Shaping a nanobody interface against a CRISPR-associated protein

The starting design was a 119-residue nanobody directed at a CRISPR-associated protein from an Ignavibacteriota bacterium, possibly a single domain of it. All structures and binding effects here came from computation rather than measurement.

Target sequence: MLINISNNHSSSWQTNQLEMAINKYESIVDFDFPRIDPILSEDEINEISEDYYIKIIPYFSNADRFNAVHLMAEPTFTFCLVSKLLKKGIEVISSTTKGEIKNTKEEGEIEFVKFRKYSNF

Starting nanobody: QVQLVESGGGLVQAGGTLKLSCAASGSTSSIILMAWYRQAPGKQRELVASIARDGKTDYADSVKGRFTISKDNAENTLYLRMNSLKPEDTAVYYCKAITRLRRITTRYWGQGTQVTVSS

This is the structural model for those sequences.
């Protein structure tokens, strides 16, 4: 199972991204995207990340499958939640893209390339 | 919530034609993509062709120009017309459906149908 915490729900993913995720993880659950208010403190970021962590854990009771979290959010929240998930042995991934953003260009300039793990080396 | 049943496999000589069918039942309105996969002995299951809800198709390079995927939305049936069959096309062919309901996207497999191409 893949839990998606990103600004794009899986319904908006390109077919290659969707197929890659489904082929490895079997299913995708879209979570609400965390809107991180710029005024929040470090303690408030930790509280929000803990709330997400508690909601994630029950989805991963089945050890017979590949389980991961796809996480692309505000950097300080992302770091906090990734740290909690990795300590629990839960894989966390992001999406990589290629292409060019131009002022006058169509939205089709950005293409999904692959999933990449968050790693502690 | 979705069941998939493949049919139309069998033994055929090289250069021959087969048409595979996949009947979908259950929560079929939630299907957003259907595909054919195949698995030869000792190999990984590979994509053959896919068709999205909007009718956009995609094909593996090895079958382009020989195979045609289509769907009958009224009958909830996926088809694969296979022309100019080669011994290398010998495999178990699997139907796949991807479904989306609310925030959950998942997949279902059929049981598979054997295709054997003799030289």
């Amino acid at each position: 199972m893949l839990i998606n915490i990103s600004n794009n729900h899986s319904s908006s993913w390109q077919t290659n991204q969707l197929e890659m995720a489904i082929n490895k993880y079997e299913s995708i659950v879209d979570f609400d995207f965390p809107r991180i208010d710029p005024i929040l403190s470090e303690d408030e970021i930790n509280e929000i990340s803990e709330d997400y962590y508690i909601k994630i854990i029950p989805y991963f009771s089945n050890a017979d499958r590949f389980n991961a979290v796809h996480l692309m959010a505000e950097p300080t929240f992302t770091f906090c939640l990734v740290s909690k998930l990795l300590k629990k042995g839960i894989e966390v991934i992001s999406s990589t893209t290629k292409g060019e953003i131009k002022n006058t260009k169509e939205e089709g300039e950005i293409e999904f390339v692959k999933f990449r793990k968050y790693s502690n080396f | 919530q979705v069941q998939l049943v493949e049919s139309g496999g069998g033994l055929v000589q090289a250069g021959g034609t087969l048409k595979l069918s996949c009947a979908a039942s259950g929560s079929t309105s939630s299907i957003i993509l259907m595909a054919w996969y195949r698995q030869a002995p000792g190999k990984q299951r590979e994509l053959v062709a896919s068709i999205a809800r909007d009718g956009k198709t995609d094909y593996a390079d090895s079958v382009k120009g020989r195979f045609t995927i289509s769907k009958d939305n009224a009958e909830n049936t996926l088809y694969l017309r296979m022309n100019s069959l080669k011994p290398e096309d010998t495999a178990v062919y699997y139907c796949k459906a991807i479904t989306r309901l609310r925030r959950i996207t998942t997949r279902y497999w059929g049981q598979g149908t054997q295709v054997t191409v003799s030289s």

Numbering runs sequentially along each chain, without an antibody scheme. The nanobody relied mainly on its CDR3 loop, which lay along the target's Glu26 to Asp32 stretch and paired backbones with a strand there. Binder Arg100, Arg103 and Arg107 formed salt bridges with target Asp30, Asp32 and Glu26, respectively. On a neighboring target helix, Glu19 and Asn23 met binder Lys96 and framework Tyr37, while Ile22 packed against binder Ile98.

The first variant changed alanine 52 to arginine and arginine 107 to glutamine, and the modelled interface improved. In CDR2, Ala52 had made no steady contact, whereas arginine reached far enough to hydrogen-bond with target Thr15 and the backbone of Ser11 and Trp13. Gln107 stayed against target Ile22 but exchanged the salt bridge and backbone pairing with Glu26 for a hydrogen bond. Neither mutation was tested alone, and both entered the working design.

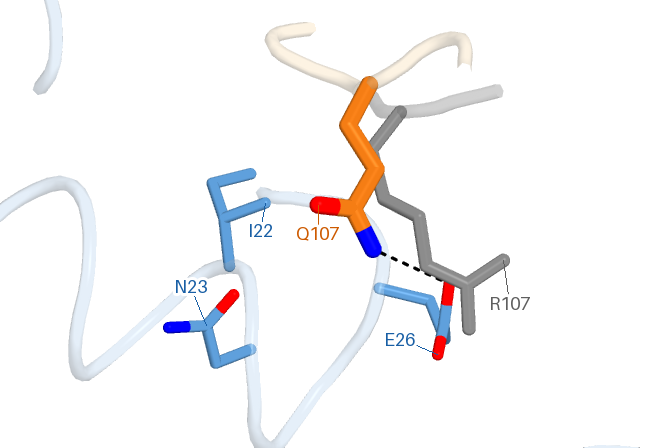
Arginine 107 to glutamine near target Ile22, Asn23 and Glu26, with the old side chain gray, the new one orange and target residues blue. Dashes in these pictures mark polar contacts in a single prediction; some don't hold up in repeat predictions, and the text doesn't count them.

Mutating threonine 106 to asparagine was computed to be unfavorable. Threonine had bonded to the backbone of target Glu26 and rested on Ser27, while asparagine only grazed them. Its polar group, farther from the main chain, probably fitted this close approach less well.

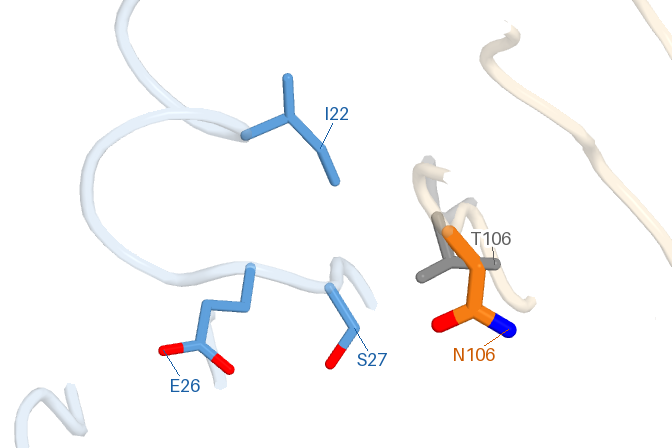
Threonine 106 to asparagine, with target Ile22, Glu26 and Ser27.

Threonine 105 to alanine left the modelled interface essentially unchanged, so threonine stayed. The hydrogen bond to target Ser10 disappeared, but backbone pairing with Ile28 survived, suggesting that the main chain mattered more here than the hydroxyl.

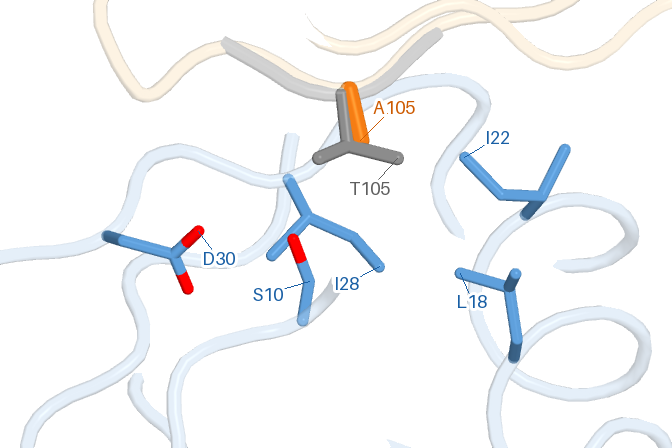
Threonine 105 to alanine, with target Ser10, Leu18, Ile22, Ile28 and Asp30.

With arginine 100 changed to leucine, the modelled interface deteriorated. In the working design, arginine hydrogen-bonded to target His9, packed on Ser11 and paired with the charge of Asp30. Leucine, shorter and nonpolar, merely brushed Ser11 and offered this polar patch no partner.

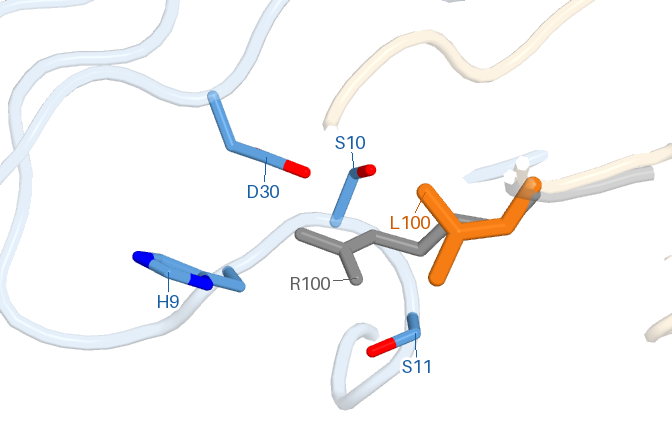
Arginine 100 to leucine, with target His9, Ser10, Ser11 and Asp30.

Serine 50 to alanine was computed to be neutral and was not kept. Both small CDR2 side chains made only glancing contact with target Thr15, so there was apparently little to lose.

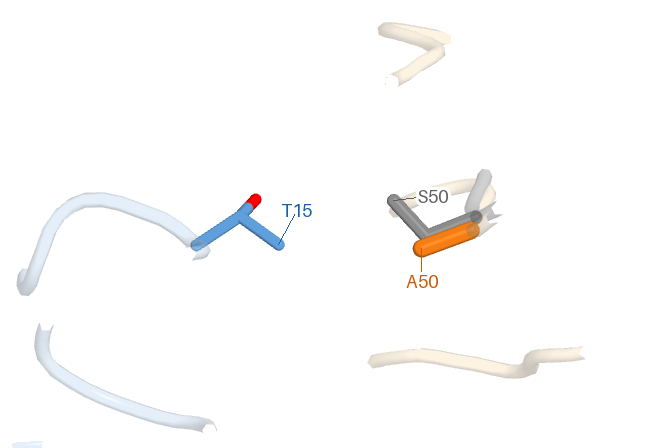
Serine 50 to alanine, with target Thr15.

Arginine 52 to tyrosine, combined with threonine 105 to valine, was computed to be strongly unfavorable. No reliable binding pose emerged, leaving no new contacts to interpret. The pair removed the arginine that bonded to target Ser11, Trp13 and Thr15, and the hydroxyl that met Ser10. Since alanine had been tolerated at 105, position 52 was the likelier cause, though valine could have contributed.

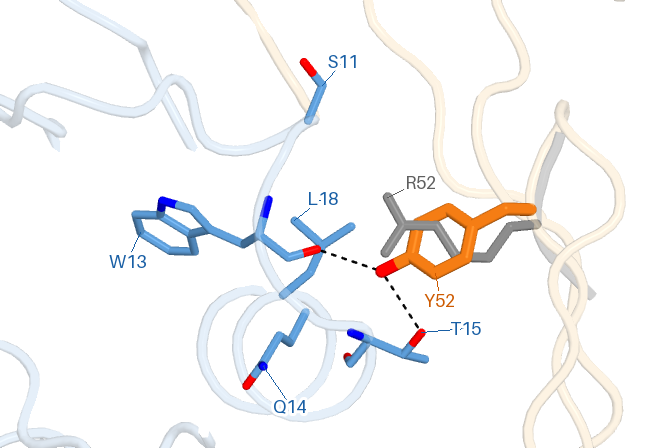
Arginine 52 to tyrosine, with target Ser11, Trp13, Gln14, Thr15 and Leu18.

When arginine 52 to phenylalanine was paired with arginine 103 to tyrosine, the modelled interface deteriorated sharply, and no convincing pose was found. Phenylalanine's ring cannot supply arginine's hydrogen bonds, and tyrosine cannot form a salt bridge with target Asp32. Either loss may have mattered.

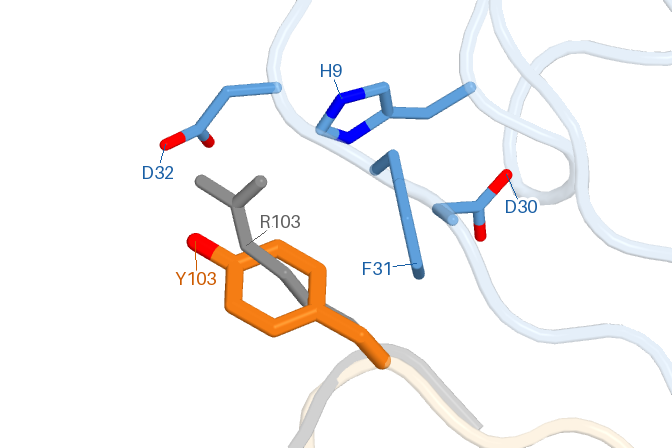
Arginine 103 to tyrosine, with target His9, Asp30, Phe31 and Asp32.

Shortening isoleucine 98 to valine made little computed difference, and the working design stood. Isoleucine had by now settled against target Leu18, while valine only skimmed Leu18, Glu19 and Ile22. That packing seemed dispensable.

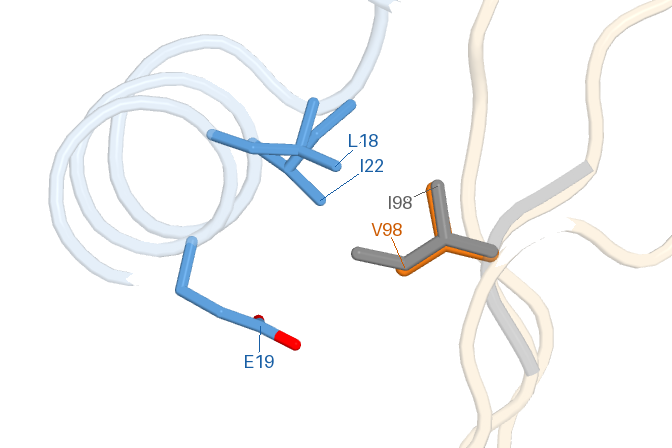
Isoleucine 98 to valine, with target Leu18, Glu19 and Ile22.

The next variant carried arginine 103 to histidine and threonine 106 to isoleucine, and was computed to be highly unfavorable. His103 preserved backbone pairing and packing with target Asp30 but lost the salt bridge to Asp32. Ile106 still lay on Ser27 but had no hydroxyl for the Glu26 backbone. Retained packing apparently could not replace the polar bonds, although the two losses could not be weighed separately.

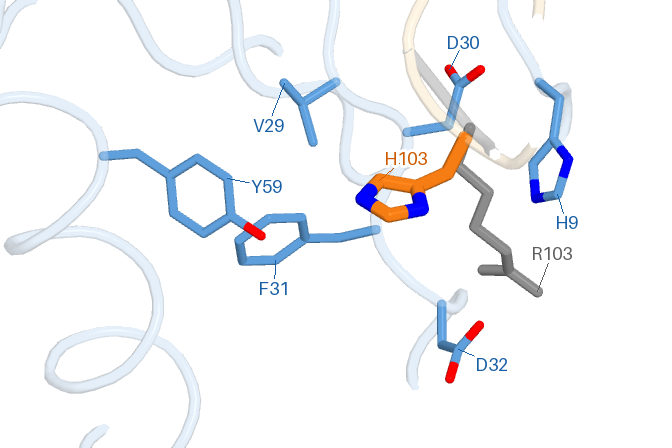
Arginine 103 to histidine, with target His9, Val29, Asp30, Phe31, Asp32 and Tyr59.

Serine 50 to threonine, together with isoleucine 98 to valine, improved the modelled interface. Threonine's extra methyl group turned a glancing contact with target Thr15 into packing, while Val98 again touched the helix only lightly. Because valine alone had been neutral, Thr50 probably supplied the gain. Both joined the working design.

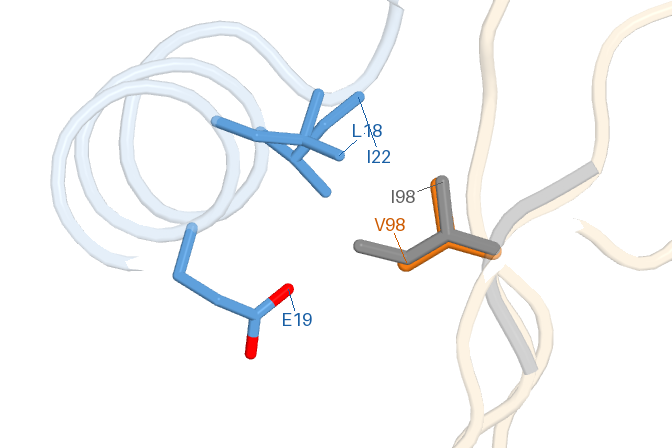
Isoleucine 98 to valine, with target Leu18, Glu19 and Ile22.

Changing threonine 50 to valine was computed to be unfavorable. These similarly shaped residues both packed on target Thr15, so the contacts did not explain the difference. A hydroxyl may simply suit these partly polar surroundings better than another methyl group.

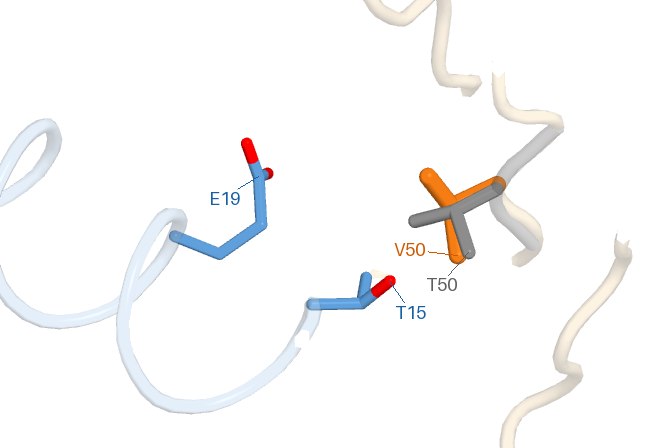
Threonine 50 to valine, with target Thr15 and Glu19.

After mutation of lysine 96 to threonine, the modelled interface deteriorated severely, with no dependable pose. Lysine had formed a salt bridge with target Glu19 and a hydrogen bond with Asn23. Threonine has neither its charge nor its reach, and this single change pointed to Lys96 as an anchor.

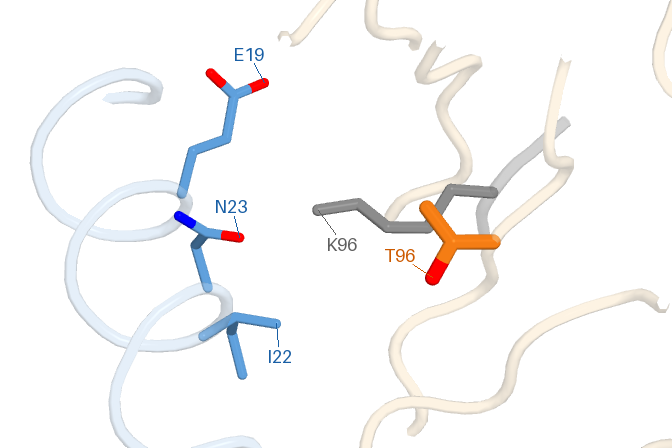
Lysine 96 to threonine, with target Glu19, Ile22 and Asn23.

Glutamine 107 to proline caused the modelled interface to deteriorate. Proline packed on target Ile22 and Glu26 but gave up the hydrogen bond to Glu26, and the binder's adjacent Thr106 lost its hold on Glu26 and Ser27. The rigid ring, which has no backbone NH, may have disturbed this part of the loop.

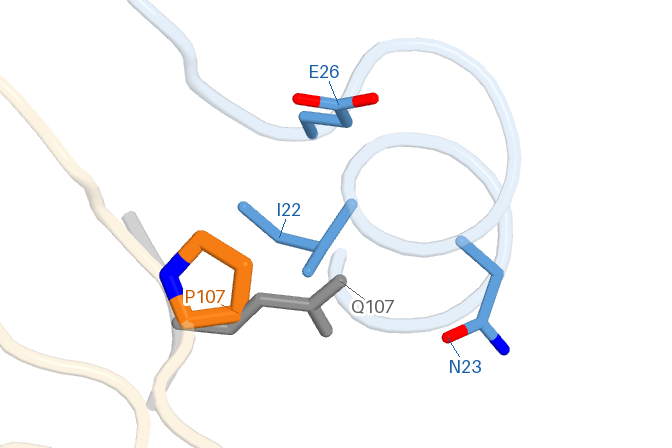
Glutamine 107 to proline, with target Ile22, Asn23 and Glu26.

A variant combining aspartate 58 to histidine with lysine 96 to phenylalanine was computed to be very unfavorable and yielded no trustworthy pose. Asp58 in CDR2 had scarcely reached target Thr15, whereas Lys96 had engaged Glu19 and Asn23. Given the threonine result, losing the lysine was a plausible explanation, and the effect of His58 remained unknown.

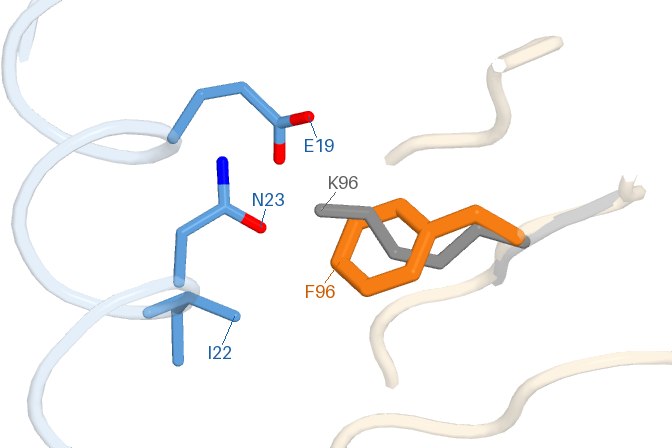
Lysine 96 to phenylalanine, laid onto the earlier design's pose, with target Glu19, Ile22 and Asn23.

Isoleucine 32 to leucine plus threonine 105 to serine left the modelled interface much as it was, and neither was adopted. Leu32 in CDR1 packed on target Ser11 as isoleucine had. Ser105 kept the bonds to Ser10 and the Ile28 backbone but lost contact with Ile22, which binder Val98 now packed against. These conservative changes seemed mainly to redistribute packing.

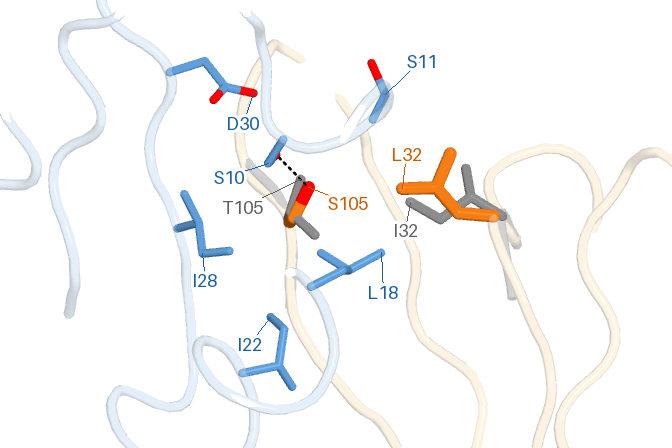
Threonine 105 to serine and isoleucine 32 to leucine, with target Ser10, Ser11, Leu18, Ile22, Ile28 and Asp30.

Arginine 100 to tyrosine was computed to be favorable and entered the working design. Tyrosine gave up the salt bridge but hydrogen-bonded to target His9 and Asp30 while packing on Ser11. The gain came even though binder Gln107 lost its bond to Glu26. Read alongside leucine, this suggested that position 100 needed reach and a polar tip more than a charge.

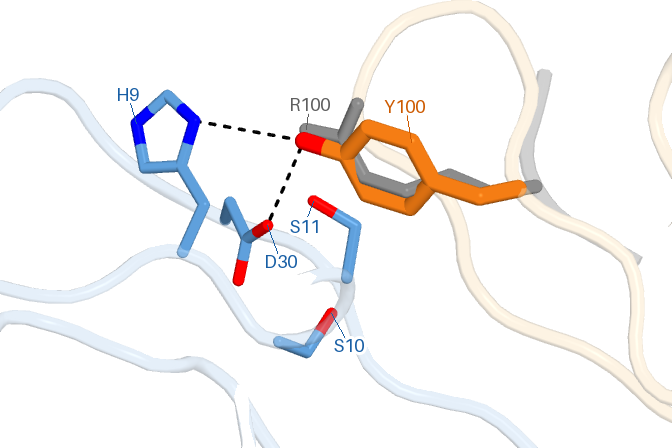
Arginine 100 to tyrosine, with target His9, Ser10, Ser11 and Asp30.

Enlarging valine 98 to tryptophan made the modelled interface deteriorate. The ring packed on target Glu19 and Ile22, where valine had made little contact. However, binder Lys96 lost its salt bridge to Glu19, Tyr37 its bond to Asn23, and Arg52 its bond to the Ser11 backbone. The added bulk probably displaced more valuable interactions than it created.

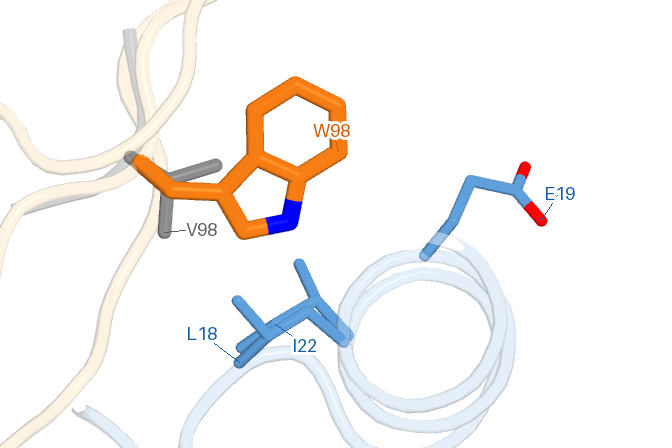
Valine 98 to tryptophan, with target Leu18, Glu19 and Ile22.

The best design overall carried Thr50, Arg52, Val98, Tyr100 and Gln107. Its modelled interface was greatly improved over the start and was predicted with confidence.

Final nanobody: QVQLVESGGGLVQAGGTLKLSCAASGSTSSIILMAWYRQAPGKQRELVATIRRDGKTDYADSVKGRFTISKDNAENTLYLRMNSLKPEDTAVYYCKAVTYLRRITTQYWGQGTQVTVSS

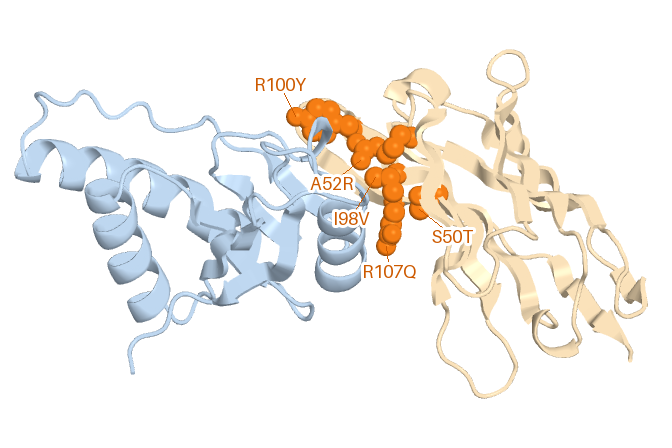
The final complex, with the target pale blue, the binder pale orange and side chains that differ from the start as orange spheres.

Against this target, the predictions favored polar anchors on either side of a CDR3 paired with the backbone of target Ile28 and Asp30. The clearest was binder Lys96, long and positive, joining Tyr37 at target Glu19 and Asn23. Position 100 favored a long side chain able to hydrogen-bond with target His9 and Asp30, with tyrosine the best tried. Arginine appeared to suit position 52, facing the target's Ser11 and Trp13 backbone, and position 103, facing Asp32, though both were changed only in combinations. Threonine was preferred at 50, against target Thr15, and at 106, while 98 accepted valine or isoleucine and 105 accepted alanine, serine or threonine. The predictions argued against removing the charge at 96, placing leucine at 100 or proline at 107, and crowding the target helix with a large ring at 98.